# Fitting a nanobody to a lipoyl-binding domain

How can one binder satisfy both the exposed edge of a strand, which offers backbone hydrogen bonds, and a neighbouring patch that mixes greasy and charged side chains? That is the problem posed by this site on a lipoyl-binding domain-containing protein from Thermodesulfobacteriota.

Target: MITLIQVPRHAAGLMNRVPKKIRRIILIEWLKKDGEPVDDGEPVVVLNTVKASIEMVSEASGHTFHLLKVGDRVVVGDILGVVADNRAEFLEYKKHNLNNLV

Starting nanobody: QVQLQESGGGLVQAGGSLRLSCAASGGTSSIAATGWFRQAPGKEREFVAASYRGDRGMYYADSVRGRFTISRDNAKNTVYLEMNSLKPEDTAVYYCAANEKDSDYIYGPEEYQFWGQGTQVTVSS

Here is the predicted structure of the unmutated complex.
Amino acid sequence: MITLIQVPRHAAGLMNRVPKKIRRIILIEWLKKDGEPVDDGEPVVVLNTVKASIEMVSEASGHTFHLLKVGDRVVVGDILGVVADNRAEFLEYKKHNLNNLV
Amino acid sequence: QVQLQESGGGLVQAGGSLRLSCAASGGTSSIAATGWFRQAPGKEREFVAASYRGDRGMYYADSVRGRFTISRDNAKNTVYLEMNSLKPEDTAVYYCAANEKDSDYIYGPEEYQFWGQGTQVTVSS
Repeated sequence: MITLIQVPRHAAGLMNRVPKKIRRIILIEWLKKDGEPVDDGEPVVVLNTVKASIEMVSEASGHTFHLLKVGDRVVVGDILGVVADNRAEFLEYKKHNLNNLV
Repeated sequence: QVQLQESGGGLVQAGGSLRLSCAASGGTSSIAATGWFRQAPGKEREFVAASYRGDRGMYYADSVRGRFTISRDNAKNTVYLEMNSLKPEDTAVYYCAANEKDSDYIYGPEEYQFWGQGTQVTVSS
């Protein structure tokens, strides 16, 4: 079972009073290594905006797999990684979802 | 009608820890966002942390990131603020706030409909 780790919709709200040309969301930290086990509700990744930080928690138990890396600039809806049962399931997900890799 | 009650404040030495609780009652299934704010004497009420029911992001002011953790126990209708590595500048009345609307702007106190009465946190040097 694949559970997405996506930039939340409300991240845009943190930037409402920030001048448009300096708005950014940066992936600043993975709290779980690539392939590391994770429980539902555990913190997995930290994003930073101009005004605040967003600590995202897993919505499922499984293994955390990265799609983006520390330092990457992101936008609302970007998929940062996934929680999957195993690496084979993750690789199958990547195979069918070559979004930003194409 | 949603009602909020904070607890867990007190006096602690710098470097210490406290956990604040915000118990919600009445219409709690309608709560979309819960936030923590604080107000020091002579200052405006400022954003500390928030969570939305509809996403898994936990939102923090930069001044508390890495030290404070917001969490939720849905079975108890309670939101927590775990405060570690406390500093004298964290001294304030801490308020729990909630909103029924799924607002895109959560760090302004004017966006919140319901407020607790506050709990005092005092960090001595």

Every structure and binding effect here is computed, not measured. Numbering runs sequentially along each chain, without an antibody scheme.

At the start, the binder's CDR2 loop and adjoining framework lie along the target strand from Ser53 to Val57. CDR2 also reaches target His10 and Leu14, while CDR3 meets the stretch from Arg9 to Arg17. Each candidate is made from the current lead and compared with it.

## 1. R56M and Y59L

Problem: What is the verdict on R56M and Y59L, both in CDR2?

Solution: Detrimental, by prediction. Binder Arg56 forms a salt bridge with target Asp40 and a backbone bond with Val57, and methionine keeps neither. Binder Tyr59 spans target His10, Leu14 and Ile54, whereas the smaller leucine reaches only Leu14. Either loss could matter, and the starting design stays.

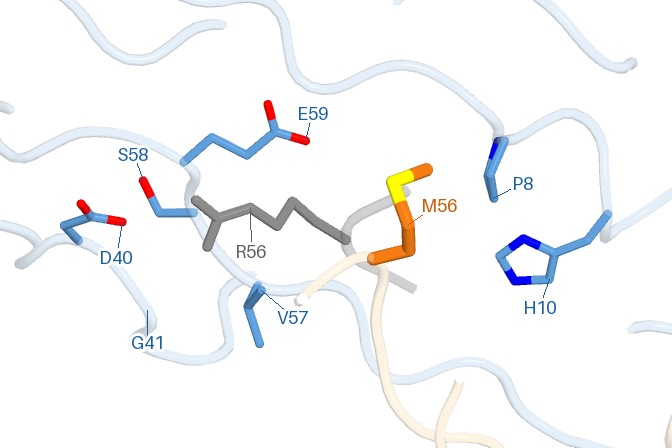
R56M near target Asp40, Val57 and Glu59, with the old side chain gray, the new one orange and target residues blue. Dashes in these pictures mark polar contacts in a single prediction; only those that persist from model to model count as bonds in the text.

## 2. D55E and D104K

Problem: After D55E in CDR2 and D104K in CDR3, how well does the nanobody bind?

Solution: Better than before, the model predicts. Longer by one carbon, binder Glu55 keeps the hydrogen bond to target His10, adds one to its backbone and rests against Pro8. Lys104 gives up a salt bridge with target Arg9, but binder Ile106 gains a backbone bond with target Gly13. Both swaps enter the current lead, with the credit undivided.

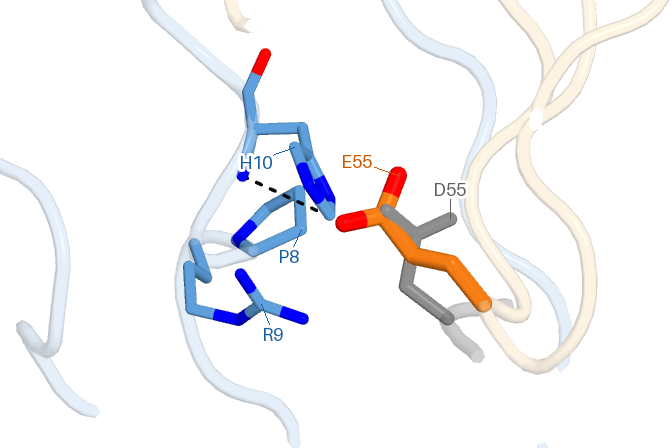
D55E beside target Pro8, Arg9 and His10.

## 3. Y59L and I106D

Problem: With Y59L in CDR2 and I106D in CDR3, is the complex more or less stable?

Solution: Much less stable, as modelled. Binder Leu59 again misses target His10 and Ile54. Asp106 trades isoleucine's hold on target Gly13 and Leu14 for a salt bridge with Arg17, which apparently cannot repay the lost packing.

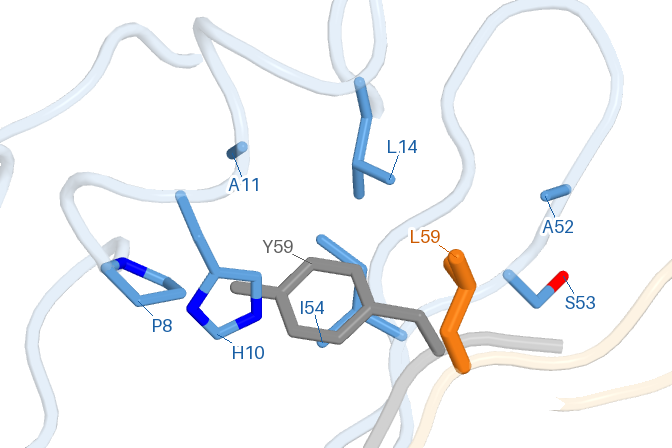
Y59L among target His10, Leu14, Ala52 and Ile54.

## 4. Y52Q and Y107W

Problem: What is the verdict on Y52Q in CDR2 and Y107W in CDR3?

Solution: Strongly detrimental in the prediction. The ring of binder Tyr52 lies against target His10, and flexible glutamine finds no lasting partner. Trp107 still covers target Leu14 and Lys51, but binder positions 106 and 107 both lose their backbone bonds to target Gly13.

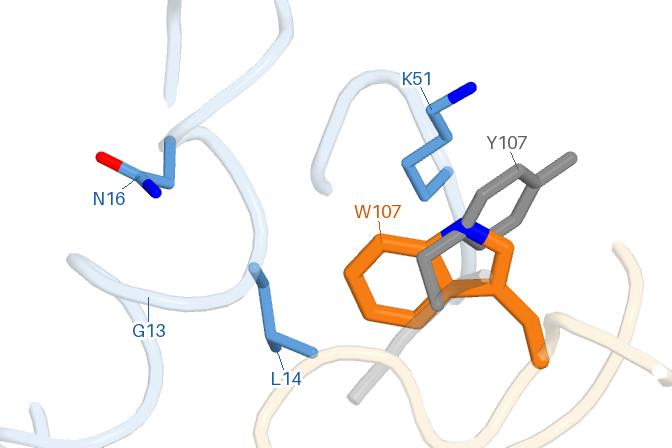
Y107W near target Gly13, Leu14 and Lys51.

## 5. I106N and G108T

Problem: After I106N and G108T in CDR3, how well does the nanobody bind?

Solution: Probably about as well as before, by prediction. Binder Asn106 lets go of target Gly13 and Leu14, while Thr108 settles against target Arg17, where glycine had no side chain to offer. Loss and gain may cancel, and the current lead stays.

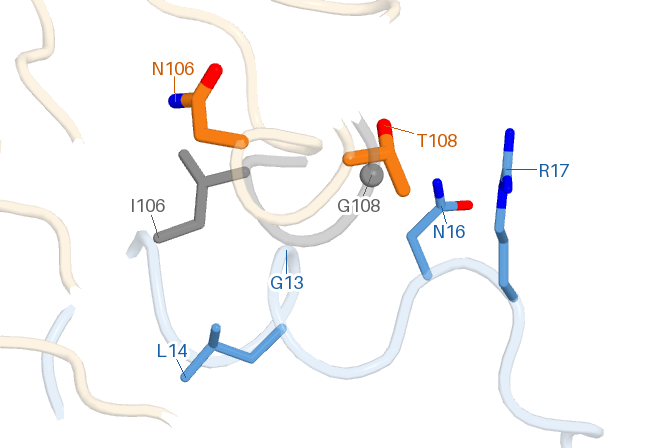
I106N and G108T near target Gly13, Leu14 and Arg17.

## 6. Y52N and D102F

Problem: With Y52N in CDR2 and D102F in CDR3, is the complex more or less stable?

Solution: Far less stable, the model suggests. Binder Asp102 pairs with target Arg9 and hydrogen-bonds to His10, which phenylalanine's nonpolar side chain cannot do. Asn52 also drops tyrosine's contact with target His10, so that histidine loses two partners at once.

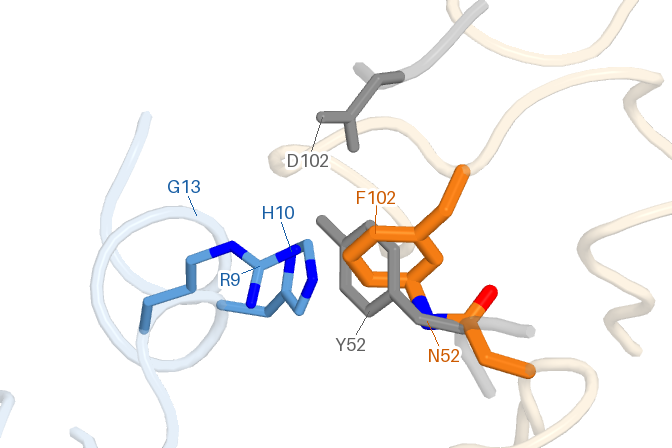
D102F and Y52N near target Arg9, His10 and Gly13.

## 7. D102F and S103V

Problem: What is the verdict on D102F and S103V in CDR3?

Solution: Predicted to be strongly detrimental. Binder Phe102 now leans on target His10, but aspartate's salt bridge and hydrogen bond are gone. Ser103 only grazes that histidine, and valine makes no lasting contact. With binder Tyr52 intact this time, suspicion falls on the lost aspartate, though neither swap is tested alone.

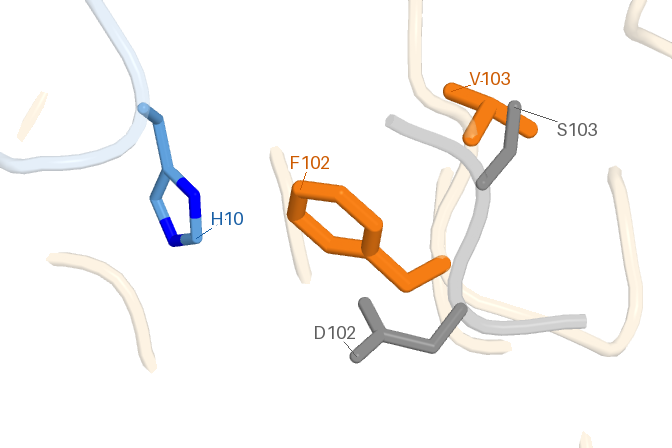
D102F and S103V beside target His10, with the old binder laid onto the new pose.

## 8. R56Y and Y107S

Problem: After R56Y in CDR2 and Y107S in CDR3, how well does the nanobody bind?

Solution: About as well as before is the expectation. Binder Tyr56 loses the salt bridge to target Asp40 but keeps the backbone bond to Val57 and the packing on Val57 and Glu59, suggesting that charge is dispensable here. Ser107 gives up most of tyrosine's contacts, and why that is tolerated is unclear. The current lead stays.

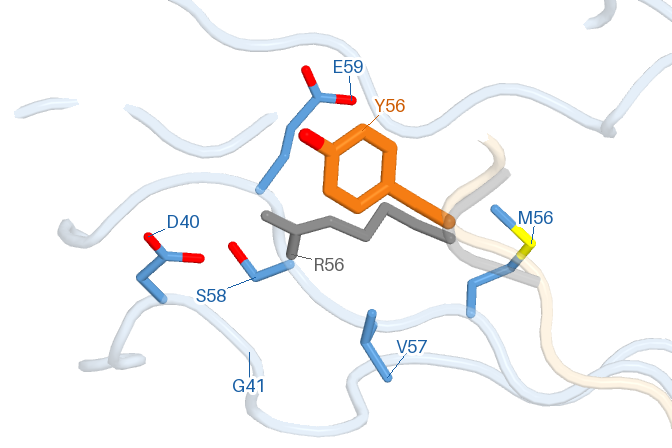
R56Y near target Asp40, Val57 and Glu59.

## 9. Y107W and E110Q

Problem: With Y107W and E110Q in CDR3, is the complex more or less stable?

Solution: Less stable, as computed. Binder Trp107 packs against target Gly13, Leu14 and Lys51, but the backbone bonds to Gly13 disappear again. Uncharged Gln110 loses glutamate's salt bridge with target Arg17 and its hydrogen bond to Asn16.

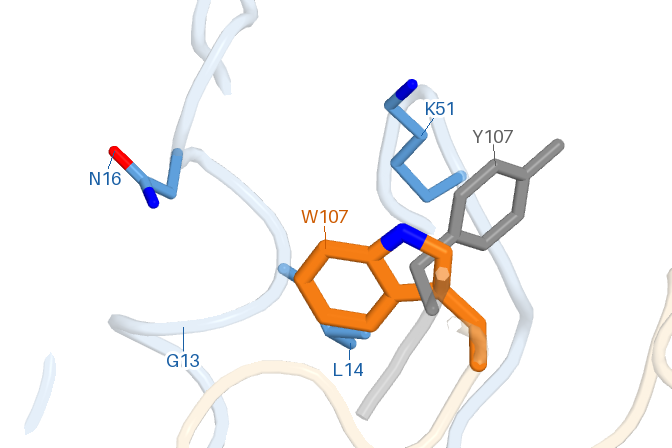
Y107W beside target Gly13, Leu14, Asn16 and Lys51.

## 10. R56P and G57N

Problem: What is the verdict on R56P and G57N in CDR2?

Solution: Beneficial, by prediction. Binder Pro56 sheds arginine's polar bonds yet still packs against target Val57 and Glu59. Asn57, replacing a glycine that hardly meets the strand, rests on target Met56 and hydrogen-bonds to the backbone of Val57. Proline may stiffen the loop while asparagine takes over bonding to the strand edge. Both swaps join the current lead.

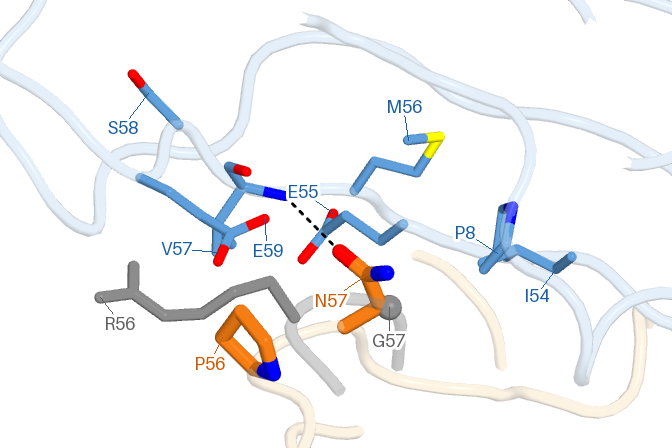
R56P and G57N along target Met56, Val57 and Glu59.

## 11. N99I and D102L

Problem: After N99I and D102L in CDR3, how well does the nanobody bind?

Solution: Probably less well, according to the model. Neither binder position holds a steady target contact in the current lead or in this candidate, so direct contacts do not explain the result. Two greasy replacements might unsettle the loop's shape.

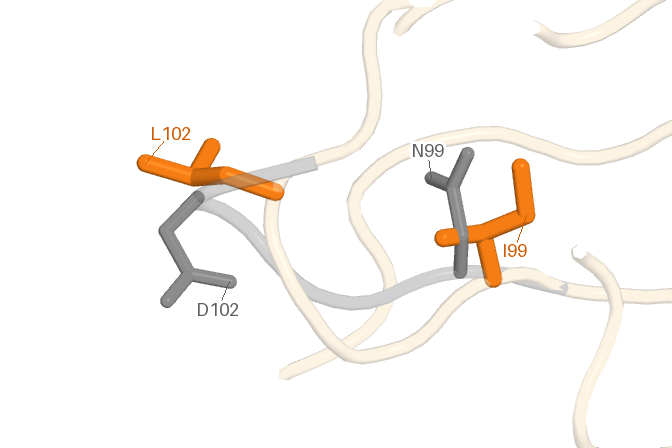
D102L and N99I, with no target residue close enough to be drawn.

## 12. N57M and I106R

Problem: With N57M in CDR2 and I106R in CDR3, is the complex more or less stable?

Solution: Predicted to be much less stable. Binder Met57 spreads over target Pro8, Ile54 and Met56 but cannot make asparagine's side-chain bond to the Val57 backbone. Arg106 abandons target Gly13 and Leu14, and its charge may be unwelcome near target Arg17.

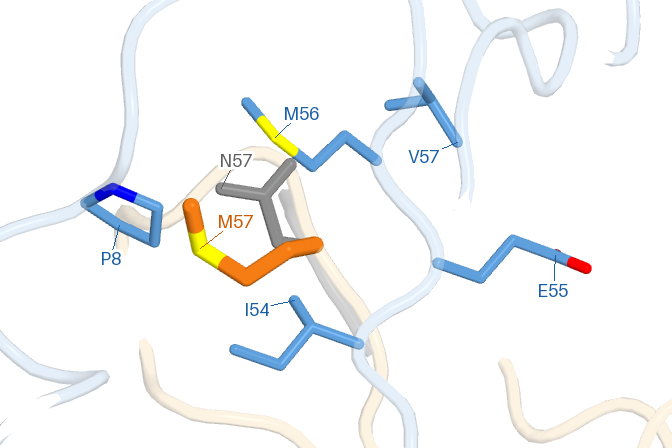
N57M near target Pro8, Ile54, Met56 and Val57.

## 13. Y105R and G108Y

Problem: What is the verdict on Y105R and G108Y in CDR3?

Solution: Neutral, as modelled. Binder Arg105 keeps tyrosine's contact with target Asn16 but leaves Ala12 and Gly13. Tyr108 adds packing on target Arg17 and a hydrogen bond to Lys51, perhaps offsetting that. The current lead stays.

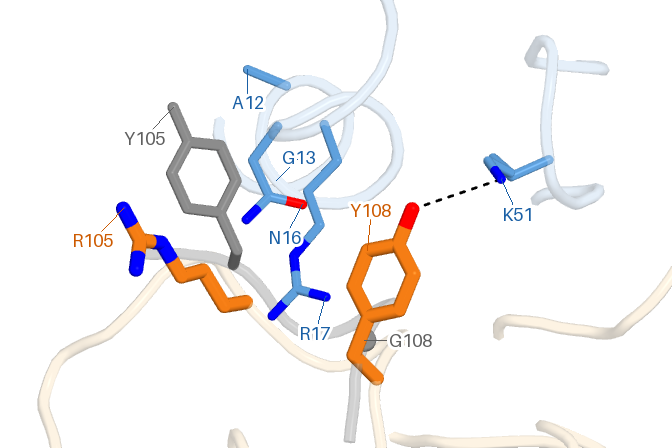
Y105R and G108Y near target Gly13, Asn16, Arg17 and Lys51.

## 14. M58L and Y107W

Problem: After M58L in CDR2 and Y107W in CDR3, how well does the nanobody bind?

Solution: Less well, the model predicts. Binder Leu58 keeps the backbone bond to target Glu55 but loses methionine's packing there. Trp107 adds target Lys51 to its contacts, yet once more the backbone bonds to Gly13 go. The larger ring may push the loop out of place.

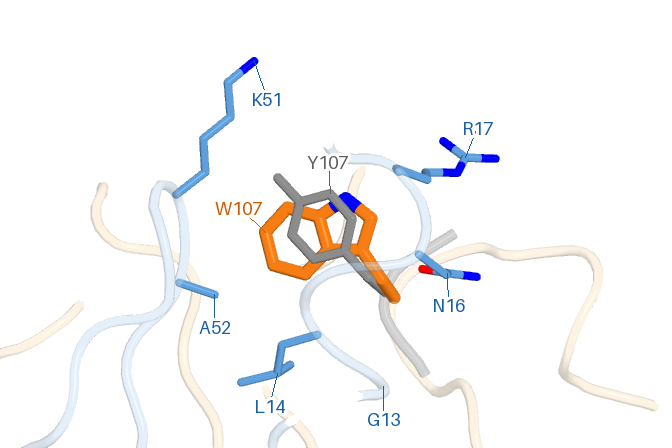
Y107W among target Gly13, Leu14, Arg17, Lys51 and Ala52.

## 15. Y59R and E111A

Problem: With Y59R in CDR2 and E111A in CDR3, is the complex more or less stable?

Solution: Far less stable by prediction, and no reliable binding pose emerges, so the new contacts are unknown. The swaps remove binder Tyr59 from target His10, Leu14 and Ile54, and the bond from binder Glu111 to target Asn16. A charged arginine plausibly suits that largely nonpolar patch poorly.

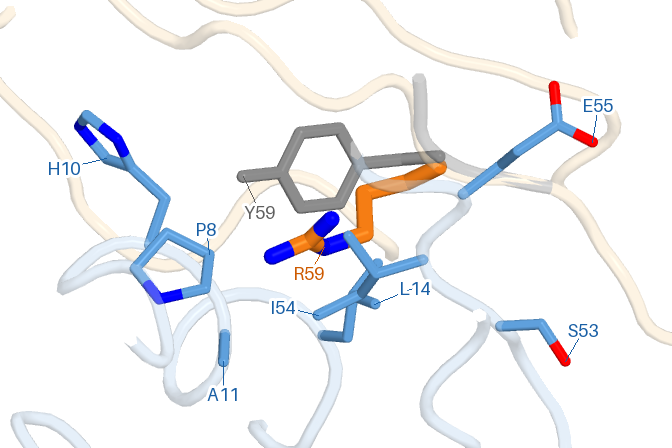
Y59R near target His10, Leu14 and Ile54, with the variant laid onto the earlier design's pose.

## 16. N57K and Y107N

Problem: What is the verdict on N57K in CDR2 and Y107N in CDR3?

Solution: Expected to be strongly detrimental. Like methionine, binder Lys57 touches more of the target but loses the bond to its Val57 backbone. Asn107 still rests on target Leu14 and bonds to its backbone, while giving up Gly13, Arg17 and Ala52. Since serine was tolerated at 107 in an earlier pairing, position 57 is the likelier cause.

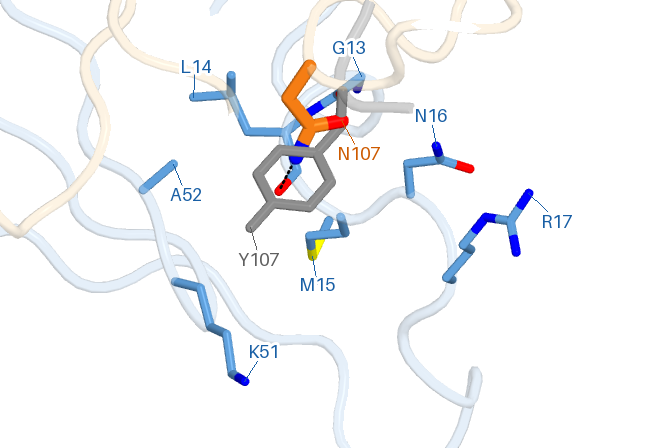
Y107N near target Gly13, Leu14, Arg17 and Ala52.

## 17. Y59P and E110F

Problem: After Y59P in CDR2 and E110F in CDR3, how well does the nanobody bind?

Solution: Much less well, as computed. Binder Pro59 retains only target Leu14 from tyrosine's patch and may distort its own strand. Phe110 merely brushes target Arg17, where glutamate forms a salt bridge.

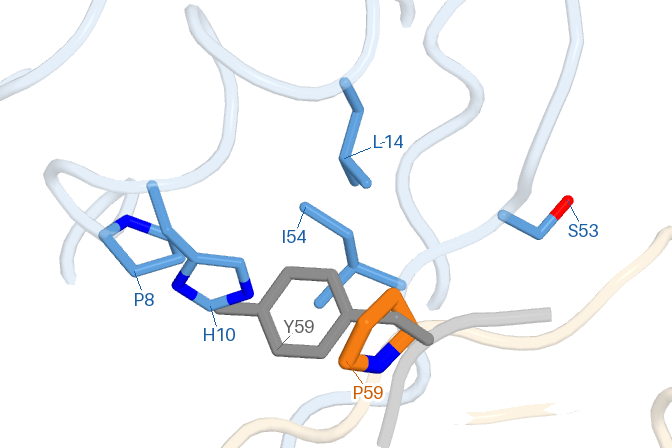
Y59P near target His10, Leu14 and Ile54.

## 18. Y105F and G108L

Problem: With Y105F and G108L in CDR3, is the complex more or less stable?

Solution: About equally stable in the prediction. Binder Phe105 loses target Ala12 but still covers Gly13 and Asn16, so tyrosine's hydroxyl seems optional. Leu108 finds no lasting partner, and glycine had little to lose. The current lead stays.

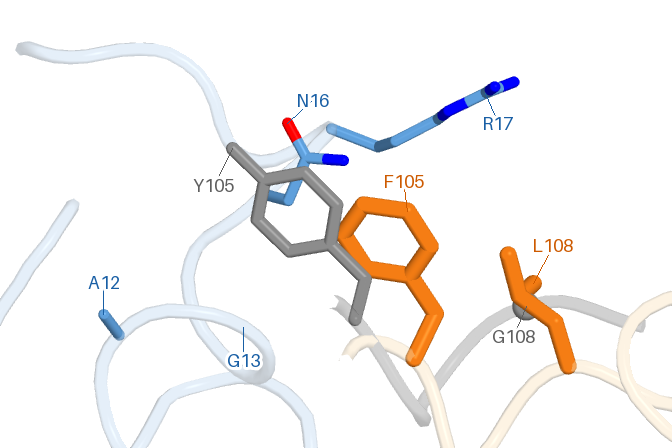
Y105F and G108L near target Ala12, Gly13, Asn16 and Arg17.

## 19. Y105S and E110V

Problem: What is the verdict on Y105S and E110V in CDR3?

Solution: Detrimental, the model predicts. Small binder Ser105 touches target Gly13 and bonds to its backbone but no longer reaches Ala12 or Asn16. Val110 forfeits the salt bridge to target Arg17, a loss shared by every candidate that replaces this glutamate.

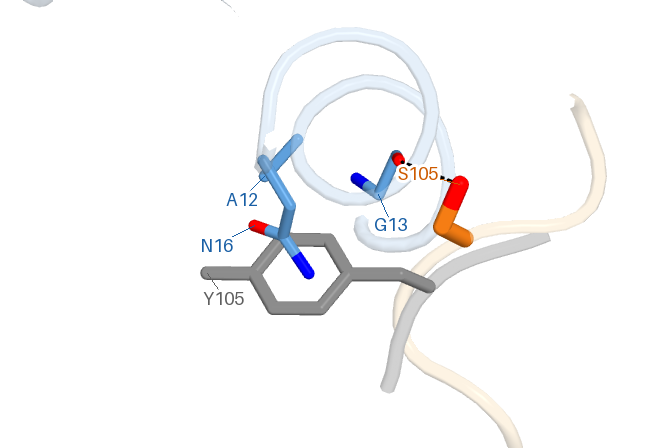
Y105S beside target Ala12, Gly13 and Asn16.

## What this target wants

The best design is candidate 10, which carries D55E, R56P, G57N and D104K and is predicted to bind far better than the start, in a confidently modelled pose.

Final nanobody: QVQLQESGGGLVQAGGSLRLSCAASGGTSSIAATGWFRQAPGKEREFVAASYRGEPNMYYADSVRGRFTISRDNAKNTVYLEMNSLKPEDTAVYYCAANEKDSKYIYGPEEYQFWGQGTQVTVSS

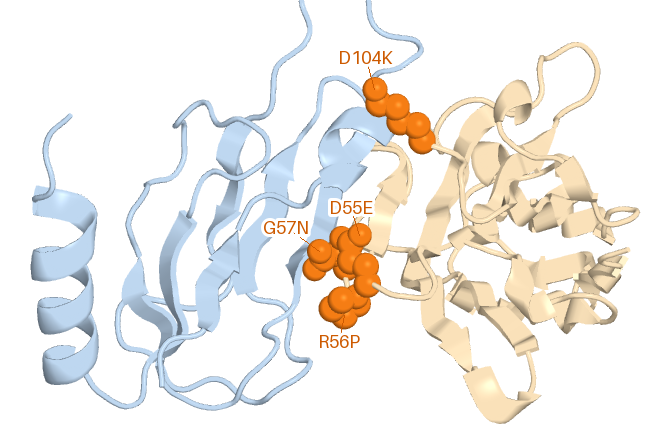
The whole final complex, with the target pale blue, the binder pale orange and side chains that differ from the start as orange spheres.

Because swaps come in pairs, lessons about single positions are inferences. Along the target strand, the predictions favor backbone pairing from binder Met58 and Tyr60, hydrogen bonds from Asp62, and compact Pro56 beside an Asn57 that can bond to the target's Val57 backbone. Around target His10, they favor a ring at binder position 52, glutamate's reach at 55, and Tyr59 stretching across to target Leu14 and Ile54.

In CDR3, they favor Ile106 and Tyr107 against target Gly13 and Leu14, an acid at 110 facing target Arg17, and a side chain at 105 large enough to reach target Asn16. Binder position 108 looks permissive.

The predictions disfavor replacing binder Tyr52, Tyr59 or Glu110, along with long side chains at 57, greasy ones at 102, a charge at 106 and tryptophan at 107.